Interviewer: A phenylalanine on one of the target's strands faces the binder, with two arginines nearby. The target is a bacterial LAGLIDADG homing endonuclease domain-containing protein, with this sequence: MSIISSEKTSGADNQQERLKFGYWISGFTDGEGCFSVAVINNKTTKFGKQIFPEFVVTQGEKSLSALKKINKFFGCGNIFVNKRYDNHNENLYRYCVRSLQELDSKIIPFFEKYPLHTYKQNDFFIFKKVVKAMIQKEHLSESGRKKILKLISKMNRKKR

The starting design is a 63-residue minibinder: QMTIEEFILRFAKEYVETKGLKLNIDEAINAMSYITDGLSEEKAKEAKQLMRSYLDQFLKEAQ

Structure prediction before any mutation:
Amino acid sequence: MSIISSEKTSGADNQQERLKFGYWISGFTDGEGCFSVAVINNKTTKFGKQIFPEFVVTQGEKSLSALKKINKFFGCGNIFVNKRYDNHNENLYRYCVRSLQELDSKIIPFFEKYPLHTYKQNDFFIFKKVVKAMIQKEHLSESGRKKILKLISKMNRKKR
Amino acid sequence: QMTIEEFILRFAKEYVETKGLKLNIDEAINAMSYITDGLSEEKAKEAKQLMRSYLDQFLKEAQ
Repeated sequence: MSIISSEKTSGADNQQERLKFGYWISGFTDGEGCFSVAVINNKTTKFGKQIFPEFVVTQGEKSLSALKKINKFFGCGNIFVNKRYDNHNENLYRYCVRSLQELDSKIIPFFEKYPLHTYKQNDFFIFKKVVKAMIQKEHLSESGRKKILKLISKMNRKKR
Repeated sequence: QMTIEEFILRFAKEYVETKGLKLNIDEAINAMSYITDGLSEEKAKEAKQLMRSYLDQFLKEAQ
């Protein structure tokens, strides 16, 4: 009986599986992902606003395994739960990457290689500009912050 | 628009609900380090103390 050797230890086999899973993640993100930039009011700061980019993939509990696979693939981030206490909705889970370093080193390079094919490609492009600007500390000056806020105003329009 | 206090509260609640008994408060506070980006050292300390207060409160309620 010929059965596949499921015990693969070679680096080439792992690379092939990562490429296949990479295309799946890109398609999954077109459906269920979000490149988000929160703007938080903080009157106690010099500039009054703080900027928090985030990559999010959301799923109901029945598909939590997909988020676990994505988390393992990127090797970063956290899966959070929004517990539902009414009896009509399942819990929602969110895979989140919130670290500028992880966004810059892991998330952005991935989607540069595996582009999105929906309106989210424009959101990704703006998101990338914001993260790169923040890595360079541009959000810490008033002029840099205004430029970043202008970029943010051009994203997150769901009424397309 | 969300205030920083509302943002910290949401973050703390997410951590408690996700980690439960496995929560390490110091790890959760370290994970919010980018939330304090651009704050003075004093204001960053205040934000982290607020986070700790919310985590303590939520853990007490969650048992």

How should we read its mutants?

Designer: Every structure and every change in binding here is a prediction, not a measurement. Each mutant is made from the template, the best design so far, and compared with it. That phenylalanine is the target's F80, and the arginines are R94 and R98.

Interviewer: Binder T18, in the first helix, rests against target F80 and hydrogen-bonds to the backbone of V81. Is T18->L predicted to bind more strongly?

Designer: No, it is predicted to bind more weakly, and has no reliable placement on the target. Leucine lacks threonine's hydroxyl, so losing that hydrogen bond is a likely cause.

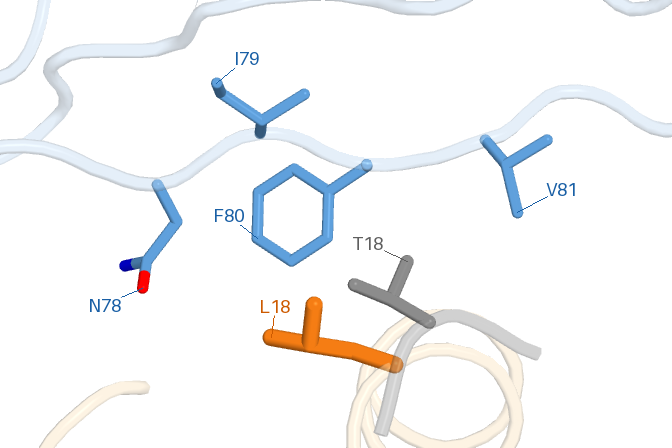
T18->L beside target N78, I79, F80 and V81, with the old side chain gray, the new one orange and target residues blue. In every panel, a dashed line is a polar contact in that particular model; the description keeps to bonds found in a majority of the models.

Interviewer: Binder E17, next door, only grazes target V81, N82 and K83. Would E17->P leave binding unaffected?

Designer: No, predicted binding drops, and the bound arrangement becomes uncertain. Proline has no backbone amide hydrogen and probably distorts the helix that faces target F80.

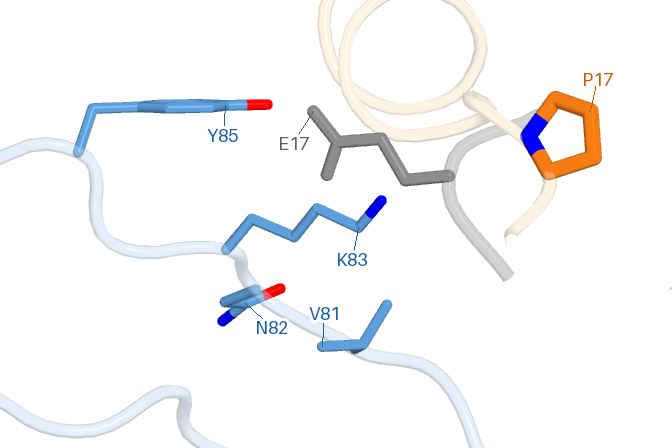
E17->P laid onto the template's pose, near target V81, N82, K83 and Y85.

Interviewer: Back at binder T18, by target F80 and V81, does T18->V change the binder's hold?

Designer: Yes, it is expected to lose hold, and no dependable pose emerges. Valine has nearly threonine's shape, with a methyl replacing the hydroxyl, which suggests that the hydrogen bond matters beyond simply filling the space.

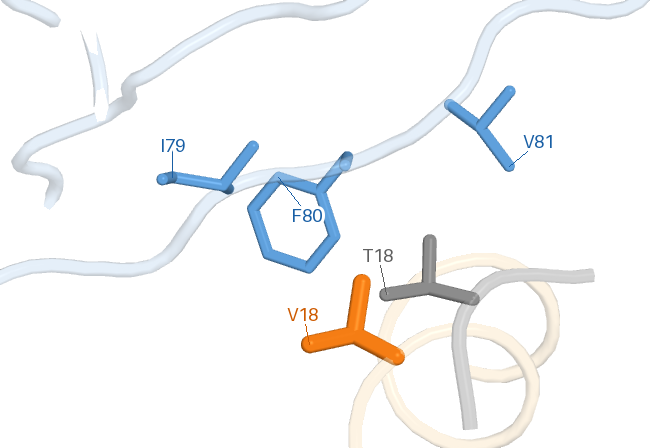
T18->V beside target I79, F80 and V81.

Interviewer: Binder E14, in the first helix, lies against target F80 and forms salt bridges with R94 and R98. Will E14->W engage the target more strongly?

Designer: No, far less strongly in the prediction, with no clear docking position. Tryptophan cannot balance the arginines' positive charge, and its bulk may crowd the site.

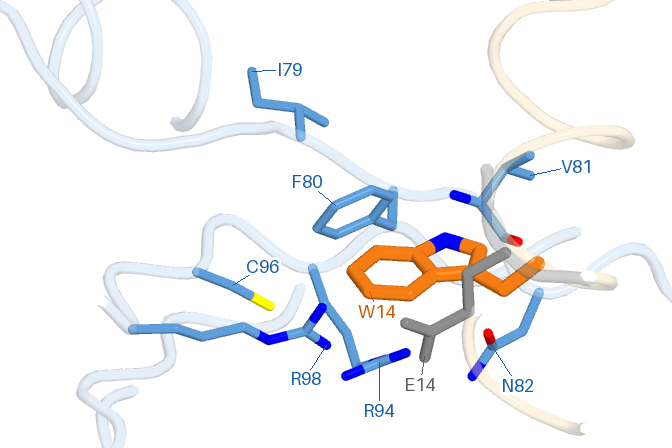
E14->W laid onto the template's pose, with target residues including F80, R94 and R98.

Interviewer: T18->Y puts an aromatic ring where the binder's threonine meets target F80 and V81. Tell me whether affinity improves.

Designer: No, computed affinity drops sharply, and the placement is unreliable. Tyrosine has a hydroxyl, but probably carries it too far out to reach the V81 backbone as threonine does.

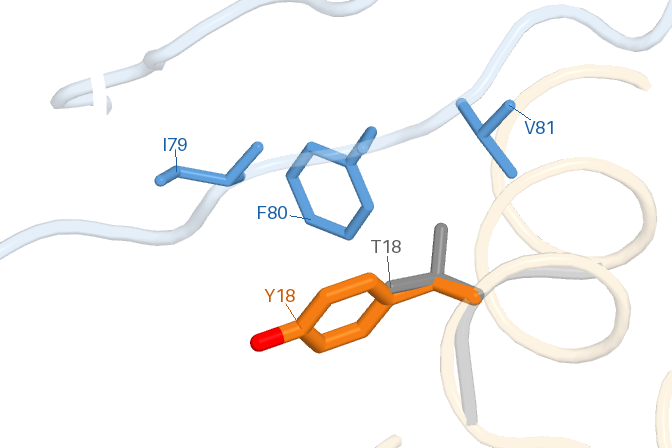
T18->Y laid onto the template's pose, beside target I79, F80 and V81.

Interviewer: E14->Y replaces the binder glutamate that bridges target R94 and R98. Is this mutant predicted to bind more strongly?

Designer: No, it is predicted to bind far more weakly, again without a trustworthy pose. Both aromatic swaps remove the negative charge, and any stacking on target F80 apparently cannot compensate.

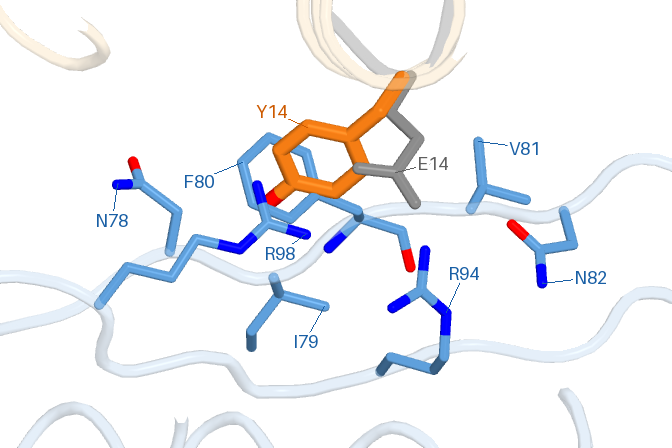
E14->Y laid onto the template's pose, with target residues including F80, R94 and R98.

Interviewer: Binder M2, in the opening loop, touches target I40 and makes a backbone-to-backbone hydrogen bond with N41. Is it true that M2->L leaves binding unaffected?

Designer: Yes, predicted binding is essentially unaffected. Leucine keeps both interactions, plausibly because it is similarly hydrophobic and the hydrogen bond uses only backbone atoms. The starting design remains the template.

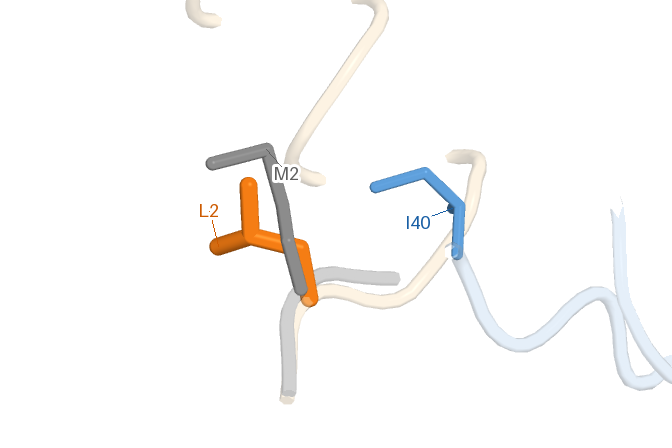
M2->L beside target I40.

Interviewer: Binder L9, in the first helix, has no lasting contact with the target. With L9->E, does the binder hold on any differently?

Designer: Yes, it is predicted to hold on far better, and this mutant becomes the template. E9 makes no lasting contact either, so contacts do not explain the gain. Glutamate might suit the helix surface better, or favor a site rich in basic residues from a distance.

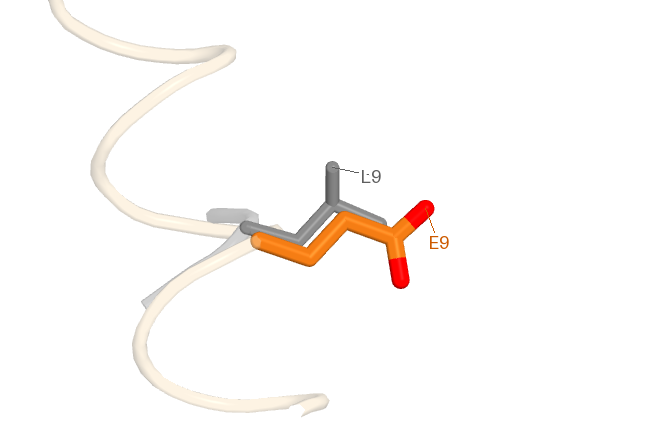
L9->E, with no target residue close enough to be drawn.

Interviewer: Binder K43, in the third helix, leans on target T44. Will K43->D strengthen the engagement?

Designer: No, modelled binding is about as strong, so lysine stays. Aspartate only brushes T44, suggesting that neither this contact nor the positive charge contributes much.

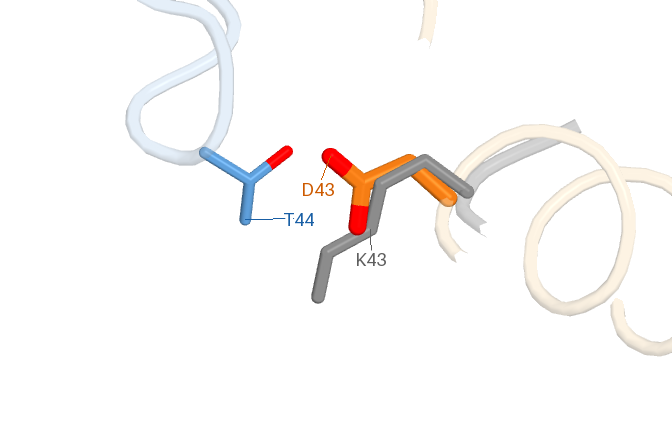
Binder K43->D beside target T44.

Interviewer: Does K43->E, a longer acid in place of that same lysine by target T44, improve affinity?

Designer: No, predicted affinity is steady, and the template is unchanged. Glutamate settles against target T45 instead. This position seems tolerant of either charge.

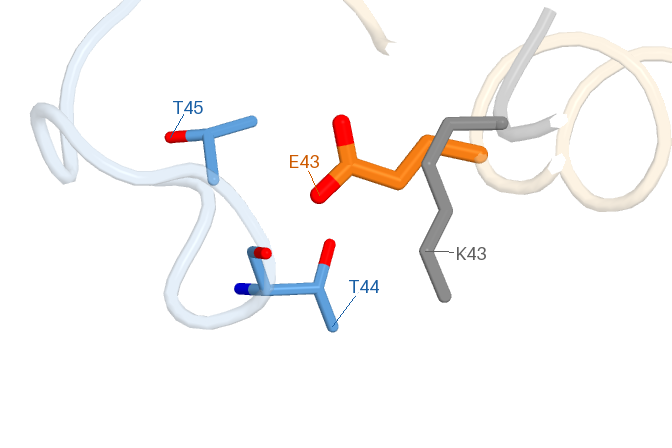
Binder K43->E beside target T44 and T45.

Interviewer: Binder L39, in the loop between the second and third helices, sits against target Q50. Is L39->P predicted to bind more strongly?

Designer: No, it is predicted to bind far more weakly, with no well-defined complex. Proline restricts the backbone and may bend this loop away from the target, besides removing leucine's packing.

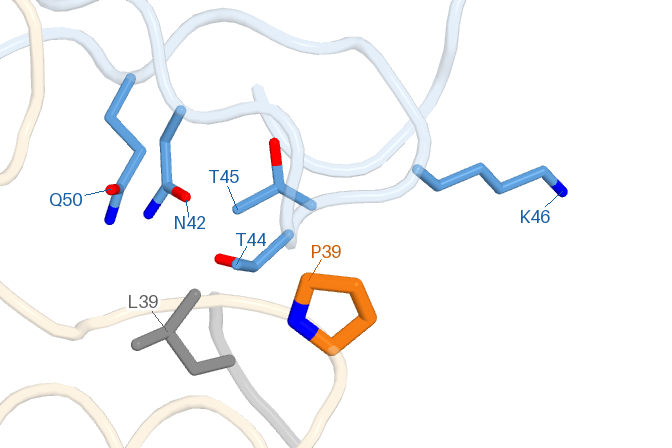
L39->P near target N42, T44, T45, K46 and Q50.

Interviewer: Binder F11, in the first helix, lies against target R98. Would F11->R leave binding unaffected?

Designer: No, predicted binding rises, and R11 joins E9 in the template. Arginine still touches R98 and adds a salt bridge with target E54. That pairing presumably outweighs the cost of bringing two positive charges close together.

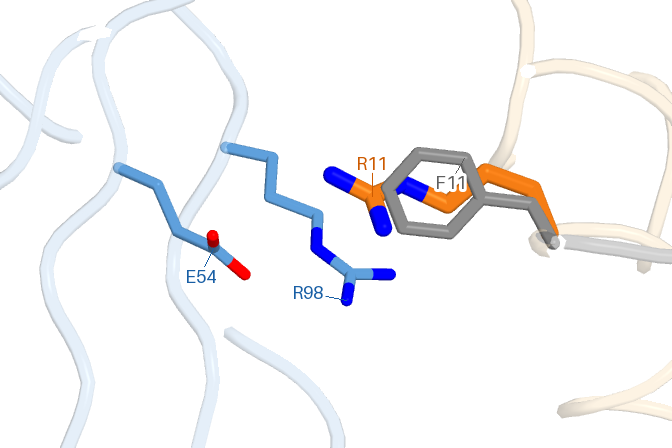
F11->R beside target E54 and R98.

Interviewer: Binder Y15, one helical turn along, presses on target F80. If we swap in Y15->G, does the hold change?

Designer: Yes, it is expected to lose much of its hold, and its position becomes uncertain. Glycine removes the ring that meets F80 and may also loosen the helix. This swap cannot separate the two effects.

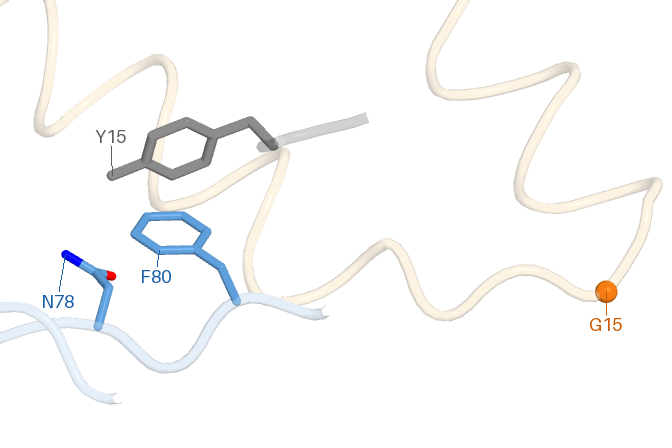
Y15->G laid onto the template's pose, near target N78 and F80.

Interviewer: Binder D37, in the loop after the second helix, hydrogen-bonds to target H139 and rests against it, while its backbone bonds to Q50. Will D37->N engage the target more strongly?

Designer: No, about as strongly by prediction, so aspartate stays. Asparagine keeps both hydrogen bonds without the packing on H139, and binder E17 gains a backbone hydrogen bond to target K83. Hydrogen bonding seems to matter more than charge here.

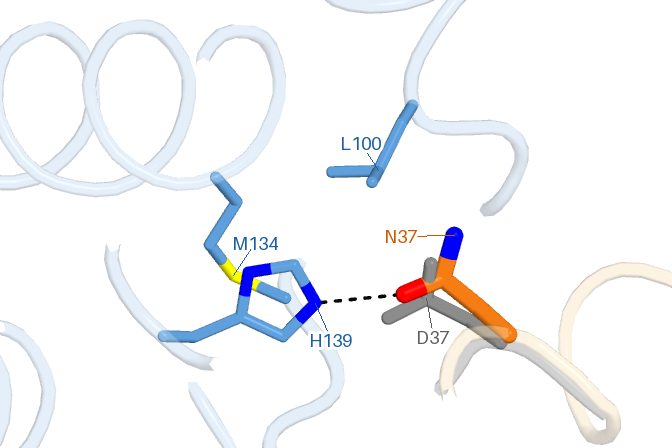
D37->N near target L100, M134 and H139.

Interviewer: Binder T36, at the end of the second helix, just skims target Q50. Tell me whether T36->K improves affinity.

Designer: No, computed affinity is steady, and the swap is not kept. Lysine finds no persistent partner, and there is probably little interaction to lose.

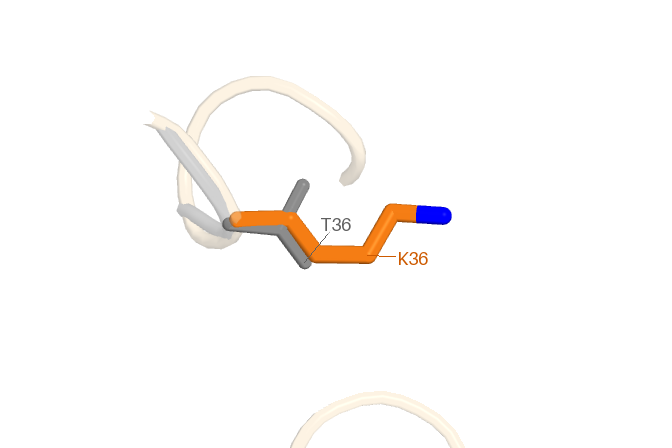
T36->K, with no target residue near enough to be drawn.

Interviewer: Binder I4, at the start of the first helix, nestles among target I40, N42 and F52, and its backbone bonds to that of N41. Is I4->E predicted to bind more strongly?

Designer: No, it is predicted to bind more weakly. Glutamate keeps the backbone bond and the N42 contact, even adding a hydrogen bond to N42. But packing on I40 and F52 disappears, and binder L39 loses its contact with target Q50. A charged group likely suits this hydrophobic patch poorly.

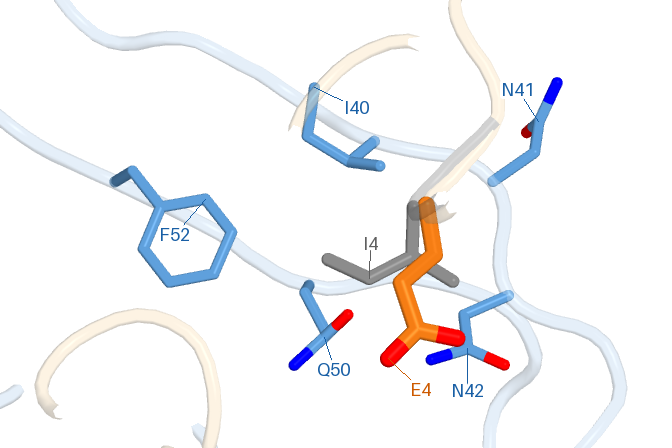
I4->E among target I40, N41, N42, Q50 and F52.

Interviewer: In the current template, binder E17 lightly touches target V81, K83 and Y85. Is it true that E17->V leaves binding unaffected?

Designer: Yes, modelled binding is essentially unaffected, so glutamate stays. Valine rests against K83 without evident benefit. That tolerance suggests the earlier loss with proline comes from the backbone rather than the missing charge.

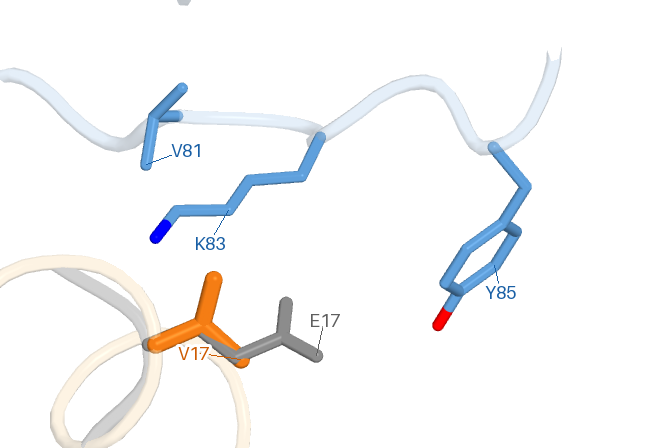
E17->V near target V81, K83 and Y85.

Interviewer: Binder T3, in the opening loop, makes only glancing contact with target I40 and N41. Does T3->Y alter the hold?

Designer: Not really; the predicted hold is about the same, and threonine stays. Tyrosine lies against N41 and K43 of the target, but contact with these polar side chains apparently adds little.

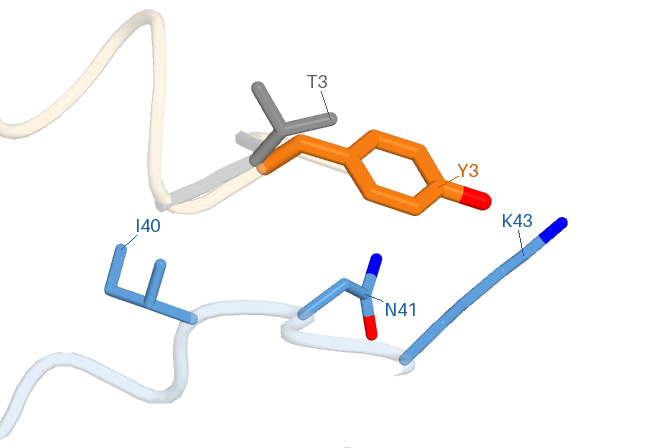
T3->Y near target I40, N41 and K43.

Interviewer: Which design comes out best overall?

Designer: The one carrying L9->E and F11->R, which has a confidently modelled interface and is predicted to bind far better than the start. Its sequence is: QMTIEEFIERRAKEYVETKGLKLNIDEAINAMSYITDGLSEEKAKEAKQLMRSYLDQFLKEAQ

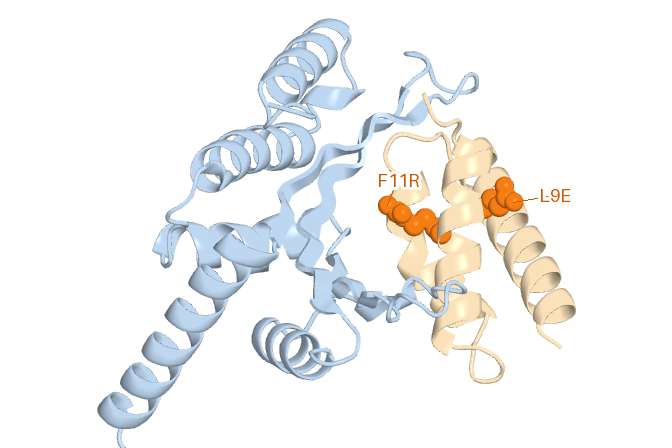
The whole final complex, with the target pale blue, the binder pale orange and the changed side chains, E9 and R11, as orange spheres.

Interviewer: What does this target want from a binder?

Designer: The predictions favor a first helix that gathers around target F80: an acid at binder position 14 to pair with R94 and R98, tyrosine at 15 for packing, and threonine at 18, whose short reach suits the V81 backbone. They also favor arginine at 11, pairing with target E54, and glutamate at 9, for reasons the contacts do not reveal.

Target I40 and F52 appear to want hydrophobic partners, with isoleucine at binder position 4 and either methionine or leucine at 2, alongside backbone bonds to N41. Binder F7, Y34 and I35 also cover F52, though no swap tests them. In the later loop, aspartate or asparagine at 37 can bond to target H139, while leucine at 39 meets Q50.

Binder positions 3, 36 and 43 tolerate the swaps tried, as 17 does valine. The predictions disfavor proline at 17 or 39, glycine at 15, an acid at 4, aromatic rings at 14, and nonpolar or bulky replacements at 18.